# Substitutions in a minibinder against a Gemella acyl-CoA thioester hydrolase

The target is a YbgC/YbaW family acyl-CoA thioester hydrolase from Gemella.

Target sequence: MYEKTIKFKLEKKFFNQSGFLDNKYVYDWMNLAKKYYLNGLGIDIDSLINYDLYYADIDVKYSIRSNIRYNSQDIFIKTWIEKHSGIKTIFSYEFYVDGEVVILATSSHNILGTDSDRAIRIDRNLPKWDQILKDVVGNEYTE

Starting binder sequence: QQTKLEFLQELYSNLSQHARRLAKKIKASGSEKDFKEYIETLEEMVMTAEDMAKEARKIRREAQQ

This is the structural model for those sequences.
């Protein structure tokens, strides 16, 4: 399994009035982790907008396993691709604080046109990306 | 950095290669799944060609300056 981890310091602004880590940041941090993961594979999803395409969220799910109080900790987000079907790609995420899993998440994605509901298949249209994603899921990826 | 027209041309080329591989596979086996995939690939090529024509017309309009 090909995994990537990002790390950053939790700042006071990320904590809500109750003193706990605010869940509204989870989605943004999943996106950050996913982009880092894909950029490391040479896949630049932000460039799709130049061609009137975008990397669309189909399902986004997360589960809070622990509530965290601010203590100047680092957060680590481990990301991997769970499945790739040629059109849909499913990511998994584990968020760690102090060595413990605090959030579990998944997301699934298609490539869609910005002006239409039309999905494009990665396996037919972007075979280089398709091969990279297959190799990553199959543990055959080589840089 | 590619233009949108160059990008669409690349997609068309990739779809065409995919269709060619499927045509060989159909000749060997003739499975219903492969026929369906082949037809869908051709339909995508038609849509891509239409998008290329649309983009070419846009470029022509902008060049009228």
């Amino acid at each position: 399994m090909y995994e990537k981890t990002i790390k950053f310091k939790l700042e006071k602004k990320f904590f809500n009035q109750s003193g706990f880590l605010d869940n509204k940041y989870v989605y943004d941090w999943m996106n950050l982790a996913k982009k880092y993961y894909l950029n490391g594979l040479g896949i630049d999803i932000d460039s799709l907008i130049n061609y009137d395409l975008y990397y669309a969220d189909i399902d986004v799910k997360y589960s809070i396993r622990s509530n965290i109080r601010y203590n100047s900790q680092d957060i680590f987000i481990k990301t991997w691709i769970e499945k790739h079907s040629g059109i849909k790609t499913i990511f998994s995420y584990e968020f760690y604080v102090d060595g413990e899993v605090v959030i579990l998440a998944t997301s699934s994605h298609n490539i869609l046109g910005t002006d239409s509901d039309r999905a494009i298949r990665i396996d037919r249209n972007l075979p280089k990306w398709d091969q990279i994603l297959k190799d990553v899921v199959g543990n055959e990826y080589t840089e | 950095q590619q233009t949108k027209l160059e990008f669409l041309q690349e997609l068309y080329s990739n779809l065409s290669q995919h269709a060619r591989r499927l045509a060989k596979k159909i000749k060997a086996s003739g499975s219903e799944k492969d026929f369906k995939e082949y037809i869908e690939t051709l339909e995508e090529m038609v849509m891509t060609a239409e998008d290329m024509a649309k983009e070419a017309r846009k470029i022509r309009r902008e060049a009228q300056q």

All structures and binding effects described here are predicted by computation, and none has been measured.

## 1. Q2M and E44D

Binder Gln2, in the N-terminal loop, grazes target Tyr51, while Glu44, in helix 2, lies against target Arg124 and forms a salt bridge with it. The predicted affinity of the variant marks a decline from the starting design, which remains the working design.

Met2 rests more fully on Tyr51, and Asp44 keeps the salt bridge but loses the packing. Aspartate is one methylene shorter than glutamate, so the cost may come from reduced contact with the arginine.

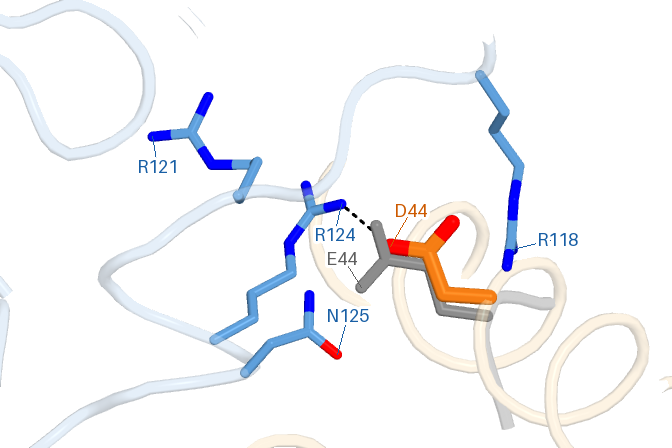
E44D near target Arg118, Arg121, Arg124 and Asn125, with the old side chain in gray, the new one in orange and target residues in blue. Throughout, dashed lines are the polar contacts of just the one model drawn; only those that persist from model to model count as bonds in the text.

## 2. E44R and M47Y

This variant changes Glu44, the partner of target Arg124, and Met47, which lies against target Arg118 one helical turn away. Predicted binding is greatly diminished, and both substitutions are discarded.

No reliable bound structure emerges. Arg44 would replace an attraction to Arg124 with repulsion, a likely cause, although the bulkier Tyr47 may contribute.

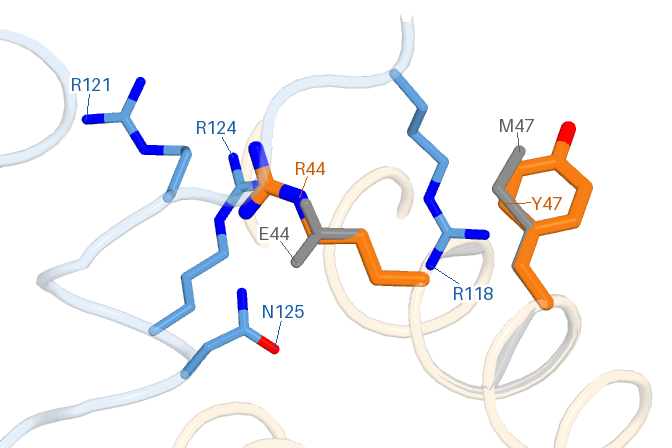
E44R and M47Y laid onto the earlier pose, near target Arg118, Arg121, Arg124 and Asn125.

## 3. Q2P, L15K and E62D

Gln2 lightly touches target Tyr51, Leu15 in helix 1 contacts target Arg124 and Asn125, and Glu62 in helix 2 has no stable target contact. Together the substitutions yield a binder predicted to be tighter, which becomes the working design.

The backbone of Pro2 hydrogen-bonds to Tyr51, perhaps helped by proline's rigidity. Lys15 preserves the packing through its long aliphatic stem and adds a hydrogen bond to Asn125, while Asp62 stays clear of the target. Either new bond could account for the gain.

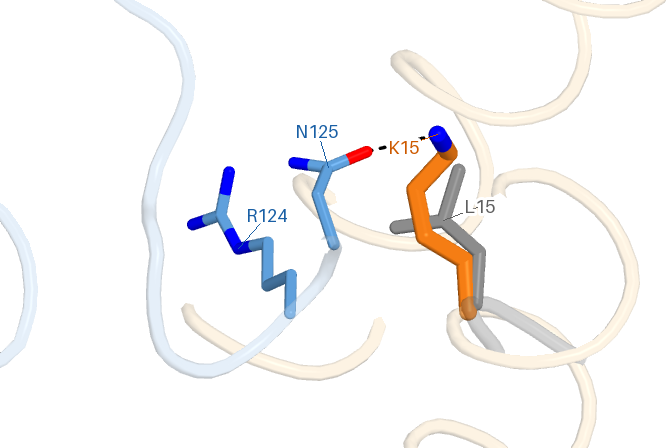
L15K beside target Arg124 and Asn125.

## 4. Q1L and H18Y

The terminal Gln1 brushes target Asn50 and Tyr51, and His18 in helix 1 lies against target Arg124. The model indicates essentially unaltered binding, so the working design stands.

Leu1 skims only Tyr51. The larger Tyr18 ring reaches target Asp123 as well as Arg124, but binder Glu44 loses a hydrogen bond it had acquired to target Asn125. The gains and losses may cancel.

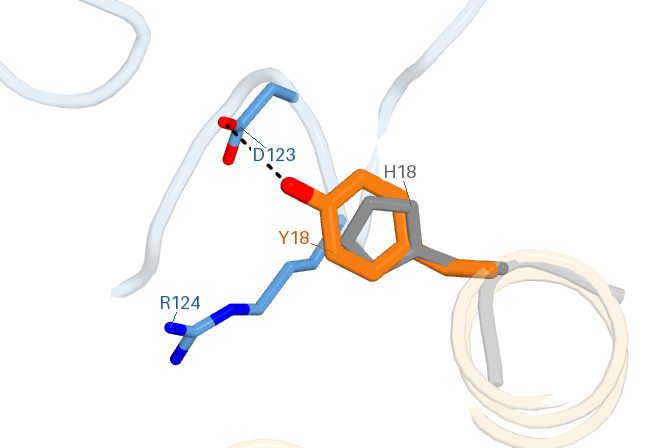
H18Y beside target Asp123 and Arg124.

## 5. K15L and I59V

Lys15 contacts target Arg124 and Asn125 and hydrogen-bonds to the latter, whereas Ile59 in helix 2 has no lasting target contact. In predicted binding, the variant and the working design roughly tie, and neither substitution is kept.

Leu15 retains the packing without the hydrogen bond, and Val59 remains off the interface. That bond therefore seems dispensable here, which points tentatively to Pro2 as the source of the gain in variant 3.

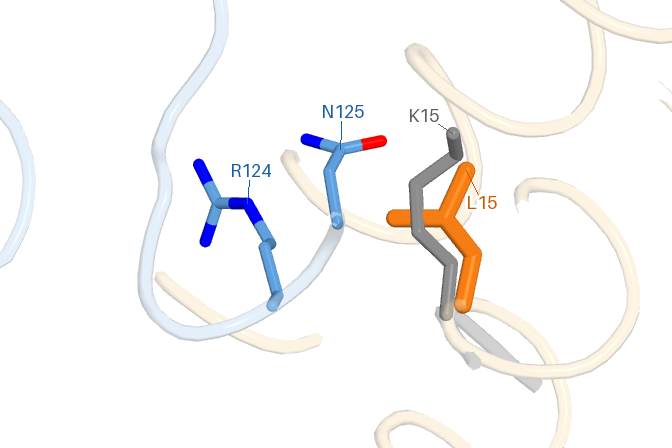
K15L beside target Arg124 and Asn125.

## 6. L11G, E37Q and E44L

Leu11 in helix 1 rests against target Asn125. Glu37 in helix 2 forms a salt bridge with target Arg124 but sits near the like-charged target Asp123, and Glu44 engages both Arg124 and Asn125. The expectation is that these substitutions weaken binding severely, and they are dropped.

The model cannot place the variant with confidence. Two acidic partners of Arg124 are neutralized, and glycine both removes a packing side chain and tends to destabilize helices. Any of these could be responsible.

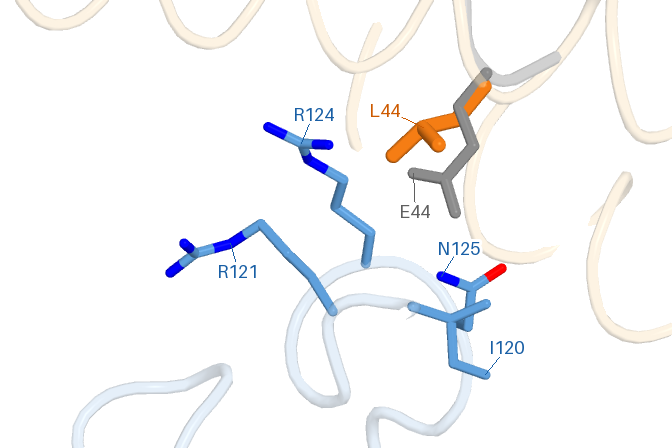
E44L laid onto the earlier pose, near target Ile120, Arg121, Arg124 and Asn125.

## 7. H18Y and E37D

His18 contacts target Arg124, and Glu37 pairs with the same arginine while lying close to target Asp123. Predicted affinity shows an improvement over the working design, and both substitutions are carried forward.

Tyr18 again spans Asp123 and Arg124. The shorter Asp37 keeps the salt bridge without the close approach to Asp123. Elsewhere on the binder, Asn14 gains packing with target Asn125 and Thr41 with Arg124, while Glu44 loses its hydrogen bond to Asn125. Because H18Y brought no net gain in variant 4, relief of charge repulsion is a plausible explanation, alone or together with the tyrosine.

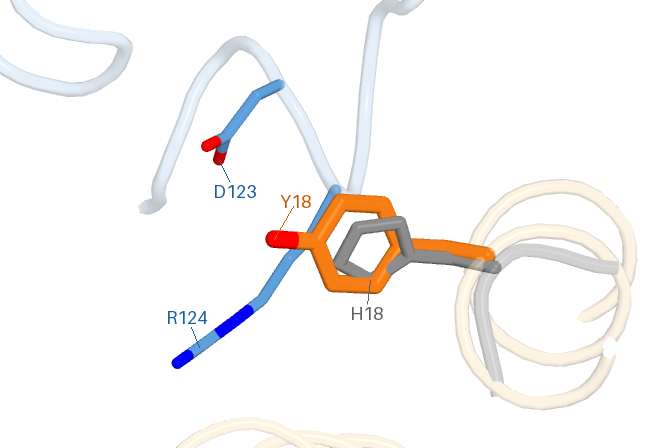
H18Y beside target Asp123 and Arg124.

## 8. K15D, D37W and T41Q

All three positions touch target Arg124: Lys15 by packing, Asp37 through a salt bridge, and Thr41 in helix 2 by packing and a hydrogen bond. Lys15 also bonds to target Asn125. Computed binding is sharply reduced, and the working design is retained.

No dependable complex is obtained. Trp37 cannot form the salt bridge, Asp15 lacks a long stem, and Gln41 moves the hydrogen-bonding group outward, so the pocket around the arginine is probably disrupted from several sides.

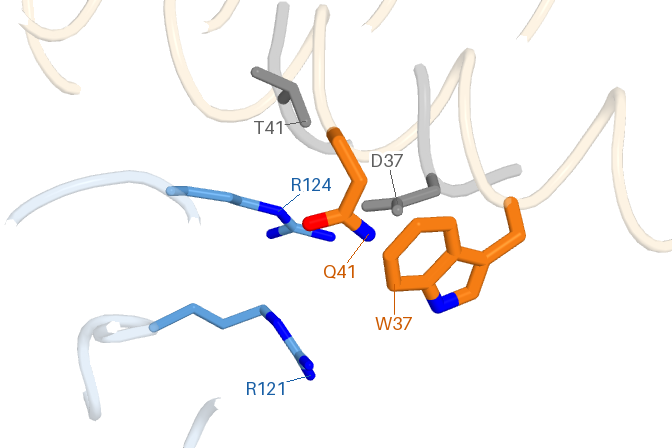
D37W and T41Q laid onto the earlier pose, near target Arg121 and Arg124.

## 9. N14D and E44Q

Asn14 in helix 1 hydrogen-bonds to the backbone of target Asn125 and contacts that residue and Pro127. Glu44 pairs with target Arg124. The substitutions give a binder predicted to be far looser and are not adopted.

The binding geometry is uncertain, although both side chains keep nearly their original shapes. Asp14 cannot donate a side-chain hydrogen bond to a backbone carbonyl, and Gln44 cannot form a salt bridge, suggesting that chemistry matters beyond shape at one or both positions.

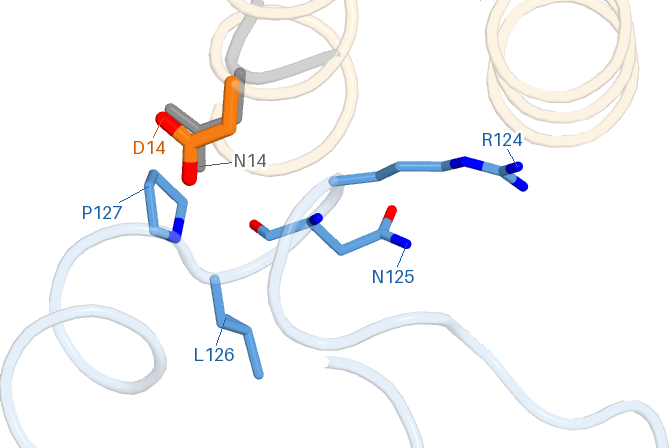
N14D laid onto the earlier pose, near target Arg124, Asn125, Leu126 and Pro127.

## 10. K15W and T41Y

Lys15 and Thr41 contact target Arg124 from different helices, with hydrogen bonds to target Asn125 and Arg124, respectively. The model reports heavily impaired binding, leaving the working design in place.

The variant has no well-defined bound position. Two large aromatic rings may crowd the space that the arginine occupies, though their effects cannot be separated.

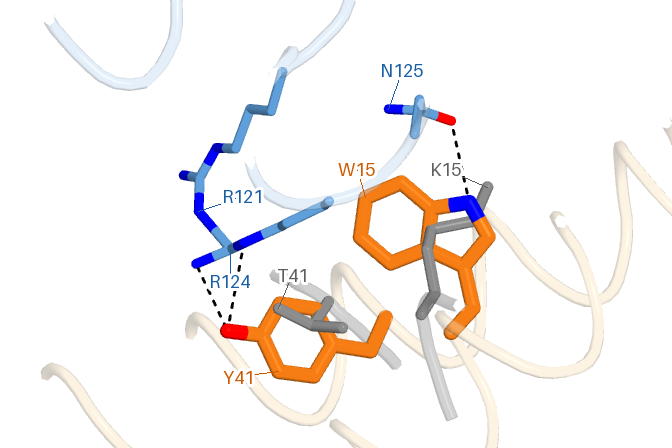
K15W and T41Y near target Arg121, Arg124 and Asn125.

## 11. K4L and F7L

Early in helix 1, Lys4 forms a salt bridge with target Asp52, and Phe7 lies against target Tyr51 and Leu53. The predicted comparison favors the working design by a wide margin, and the variant is set aside.

The model finds no convincing complex. Leu4 has no charge to offer Asp52, and Leu7 is smaller than the flat ring it replaces. With the partners of Arg124 unchanged, this second patch appears important in its own right.

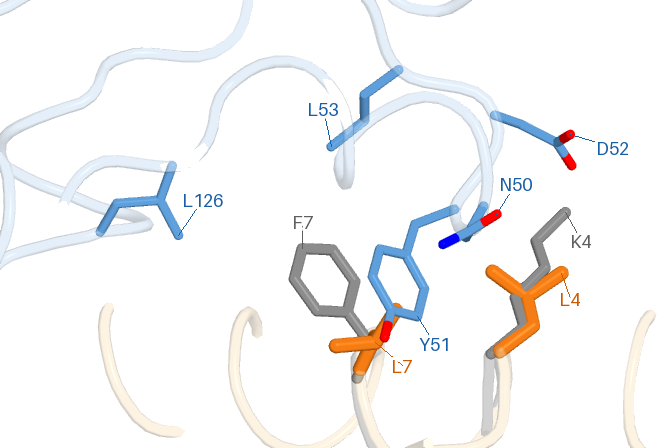
F7L and K4L laid onto the earlier pose, near target Asn50, Tyr51, Asp52, Leu53 and Leu126.

## 12. K15L and E44D

Lys15 contacts target Arg124 and bonds to target Asn125, while Glu44 provides Arg124 with both packing and charge. The pair is expected to weaken binding substantially and is not retained.

Leu15 keeps its packing but loses the hydrogen bond. Asp44 forms salt bridges with target Arg118 and Arg124, yet neither it nor binder Thr41 still packs against Arg124. K15L was tolerated in variant 5, whereas E44D accompanied a decline in variant 1, making Asp44 the likelier cause. An extra salt bridge does not appear to compensate for a looser fit.

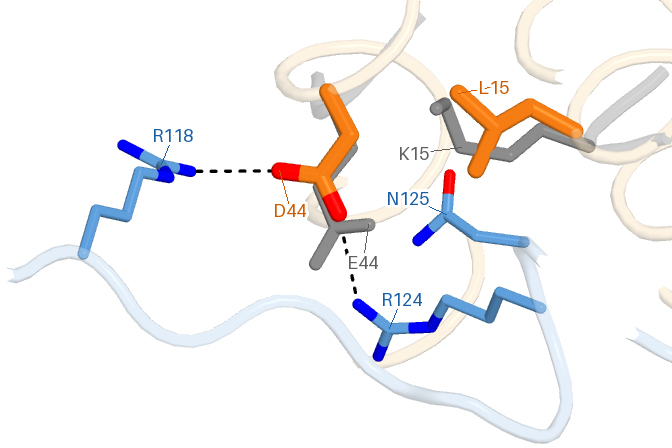
K15L and E44D near target Arg118, Arg124 and Asn125.

## 13. N14Y and K15S

Asn14 bonds to the backbone of target Asn125 and touches Pro127, and the adjacent Lys15 covers target Arg124 and Asn125. Predicted affinity falls far below that of the working design, which is kept.

Tyr14 still contacts Asn125 and Pro127 but loses the hydrogen bond. Ser15 gives up the lysine's contacts and makes a backbone-to-backbone hydrogen bond with Arg124. New hydrogen bonds also join binder Glu44 to Asn125 and binder Thr48 to target Arg118, but apparently do not offset the losses along helix 1.

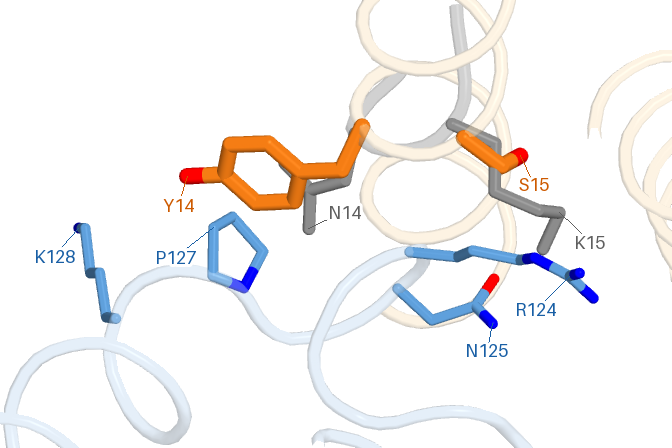
N14Y and K15S near target Arg124, Asn125, Pro127 and Lys128.

## 14. Y18N, E44D and D51L

Tyr18 covers target Asp123 and Arg124, and Glu44 pairs with Arg124. Binder Asp51 in helix 2, initially paired with target Arg118, now has no persistent contact. Modelled binding is markedly diminished, and all three substitutions are discarded.

The variant cannot be positioned reliably. Smaller side chains at 18 and 44 probably leave Arg124 less enclosed, consistent with the earlier Asp44 variants, although an effect of Leu51 is not excluded.

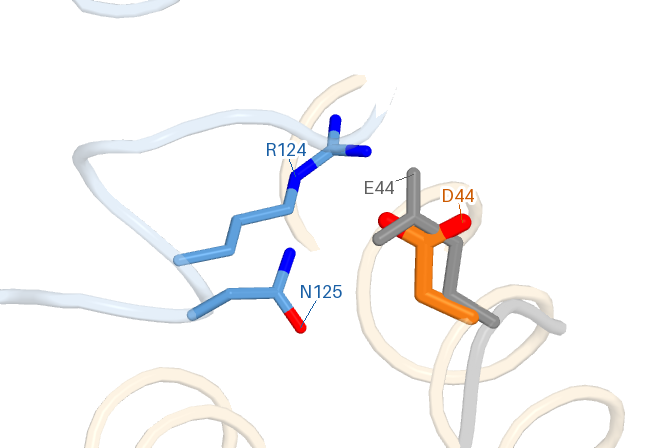
E44D laid onto the earlier pose, near target Arg124 and Asn125.

## 15. F7L and K15A

Phe7 contacts target Tyr51 and Leu53, and Lys15 contacts target Arg124 and Asn125. The resulting binder is predicted to be much looser, so the working design is unchanged.

No credible bound arrangement is found. Each substitution removes packing surface from a different patch. Leu7 was also present in variant 11, which suggests a need for the aromatic ring, but it is never tested alone.

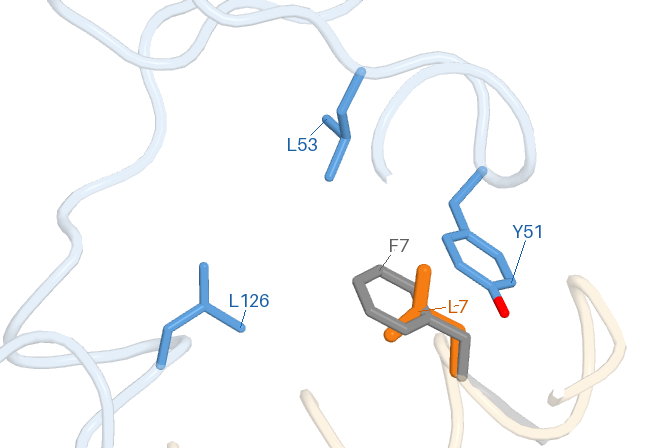
F7L laid onto the earlier pose, near target Tyr51, Leu53 and Leu126.

## 16. E10M and E55Q

Neither Glu10 in helix 1 nor Glu55 in helix 2 makes a consistent target contact. The model indicates improved binding, and the variant becomes the working design.

Met10 just reaches target Leu126, while Gln55 remains off the interface. A nonpolar neighbor may suit the leucine, and the binder sheds two negative charges, but such faint contact does not clearly explain the gain.

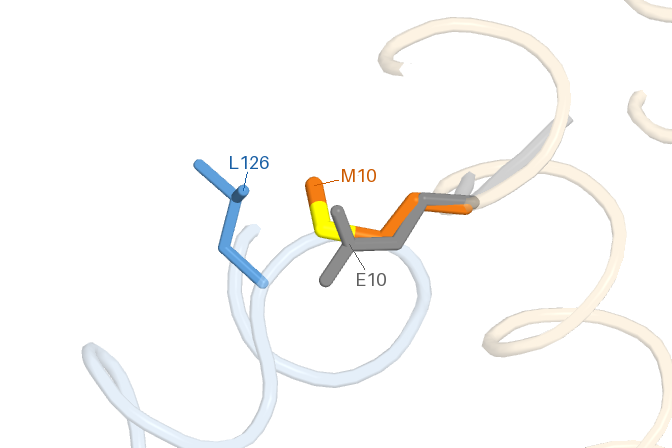
E10M beside target Leu126.

## 17. F35W, M47L and Q65D

Met47 lies against target Arg118, whereas Phe35 in helix 2 and the C-terminal Gln65 have no stable target contact. Predicted binding is about level with the working design, and the substitutions are not carried forward.

Leu47 only grazes Arg118, and Trp35 and Asp65 do not engage the target. Close packing against Arg118 thus seems to contribute little.

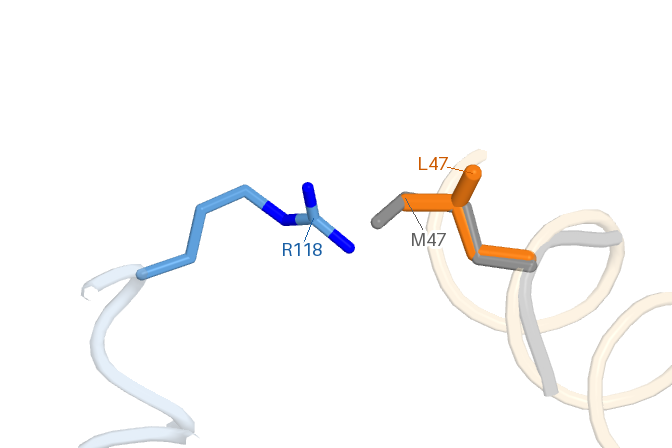
M47L beside target Arg118.

## Final design and target preferences

The best design overall is variant 16, which carries Q2P, E10M, L15K, H18Y, E37D, E55Q and E62D. It is predicted to bind far better than the starting design, with a confidently modelled interface.

Final binder sequence: QPTKLEFLQMLYSNKSQYARRLAKKIKASGSEKDFKDYIETLEEMVMTAEDMAKQARKIRRDAQQ

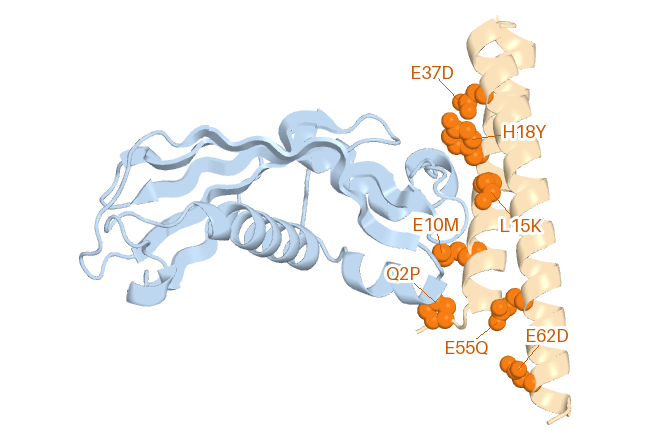
The final complex, with the target in pale blue, the binder in pale orange and side chains that differ from the start as orange spheres.

The predictions favor a binder that encloses target Arg124 with both negative charge and close packing. Asp37, Glu40 and Glu44 supply salt bridges, Thr41 adds a hydrogen bond, and Lys15 and Tyr18 cover the arginine from helix 1. Position 44 appears to need both the length and the charge of glutamate, whereas position 37, near target Asp123, suits the shorter aspartate.

Around target Asn125 and Pro127, the favored binder has leucine at 11, a hydrogen-bonding asparagine at 14 and an aliphatic stem at 15, from lysine or, in the earlier background, leucine. At target Tyr51, Asp52 and Leu53, it has an aromatic ring at 7, a positive charge at 4 and hydrogen bonds from Gln1 and the Pro2 backbone. Position 47, beside target Arg118, appears to accept methionine or leucine.

Because substitutions were always tested in groups, these assignments are inferences. The predictions argue against shortening, neutralizing or reversing the charge of Glu44, placing bulky aromatics at 15, 37 or 41, replacing Asn14, removing the Lys4 charge, and shrinking the side chains at 7, 11 or 15.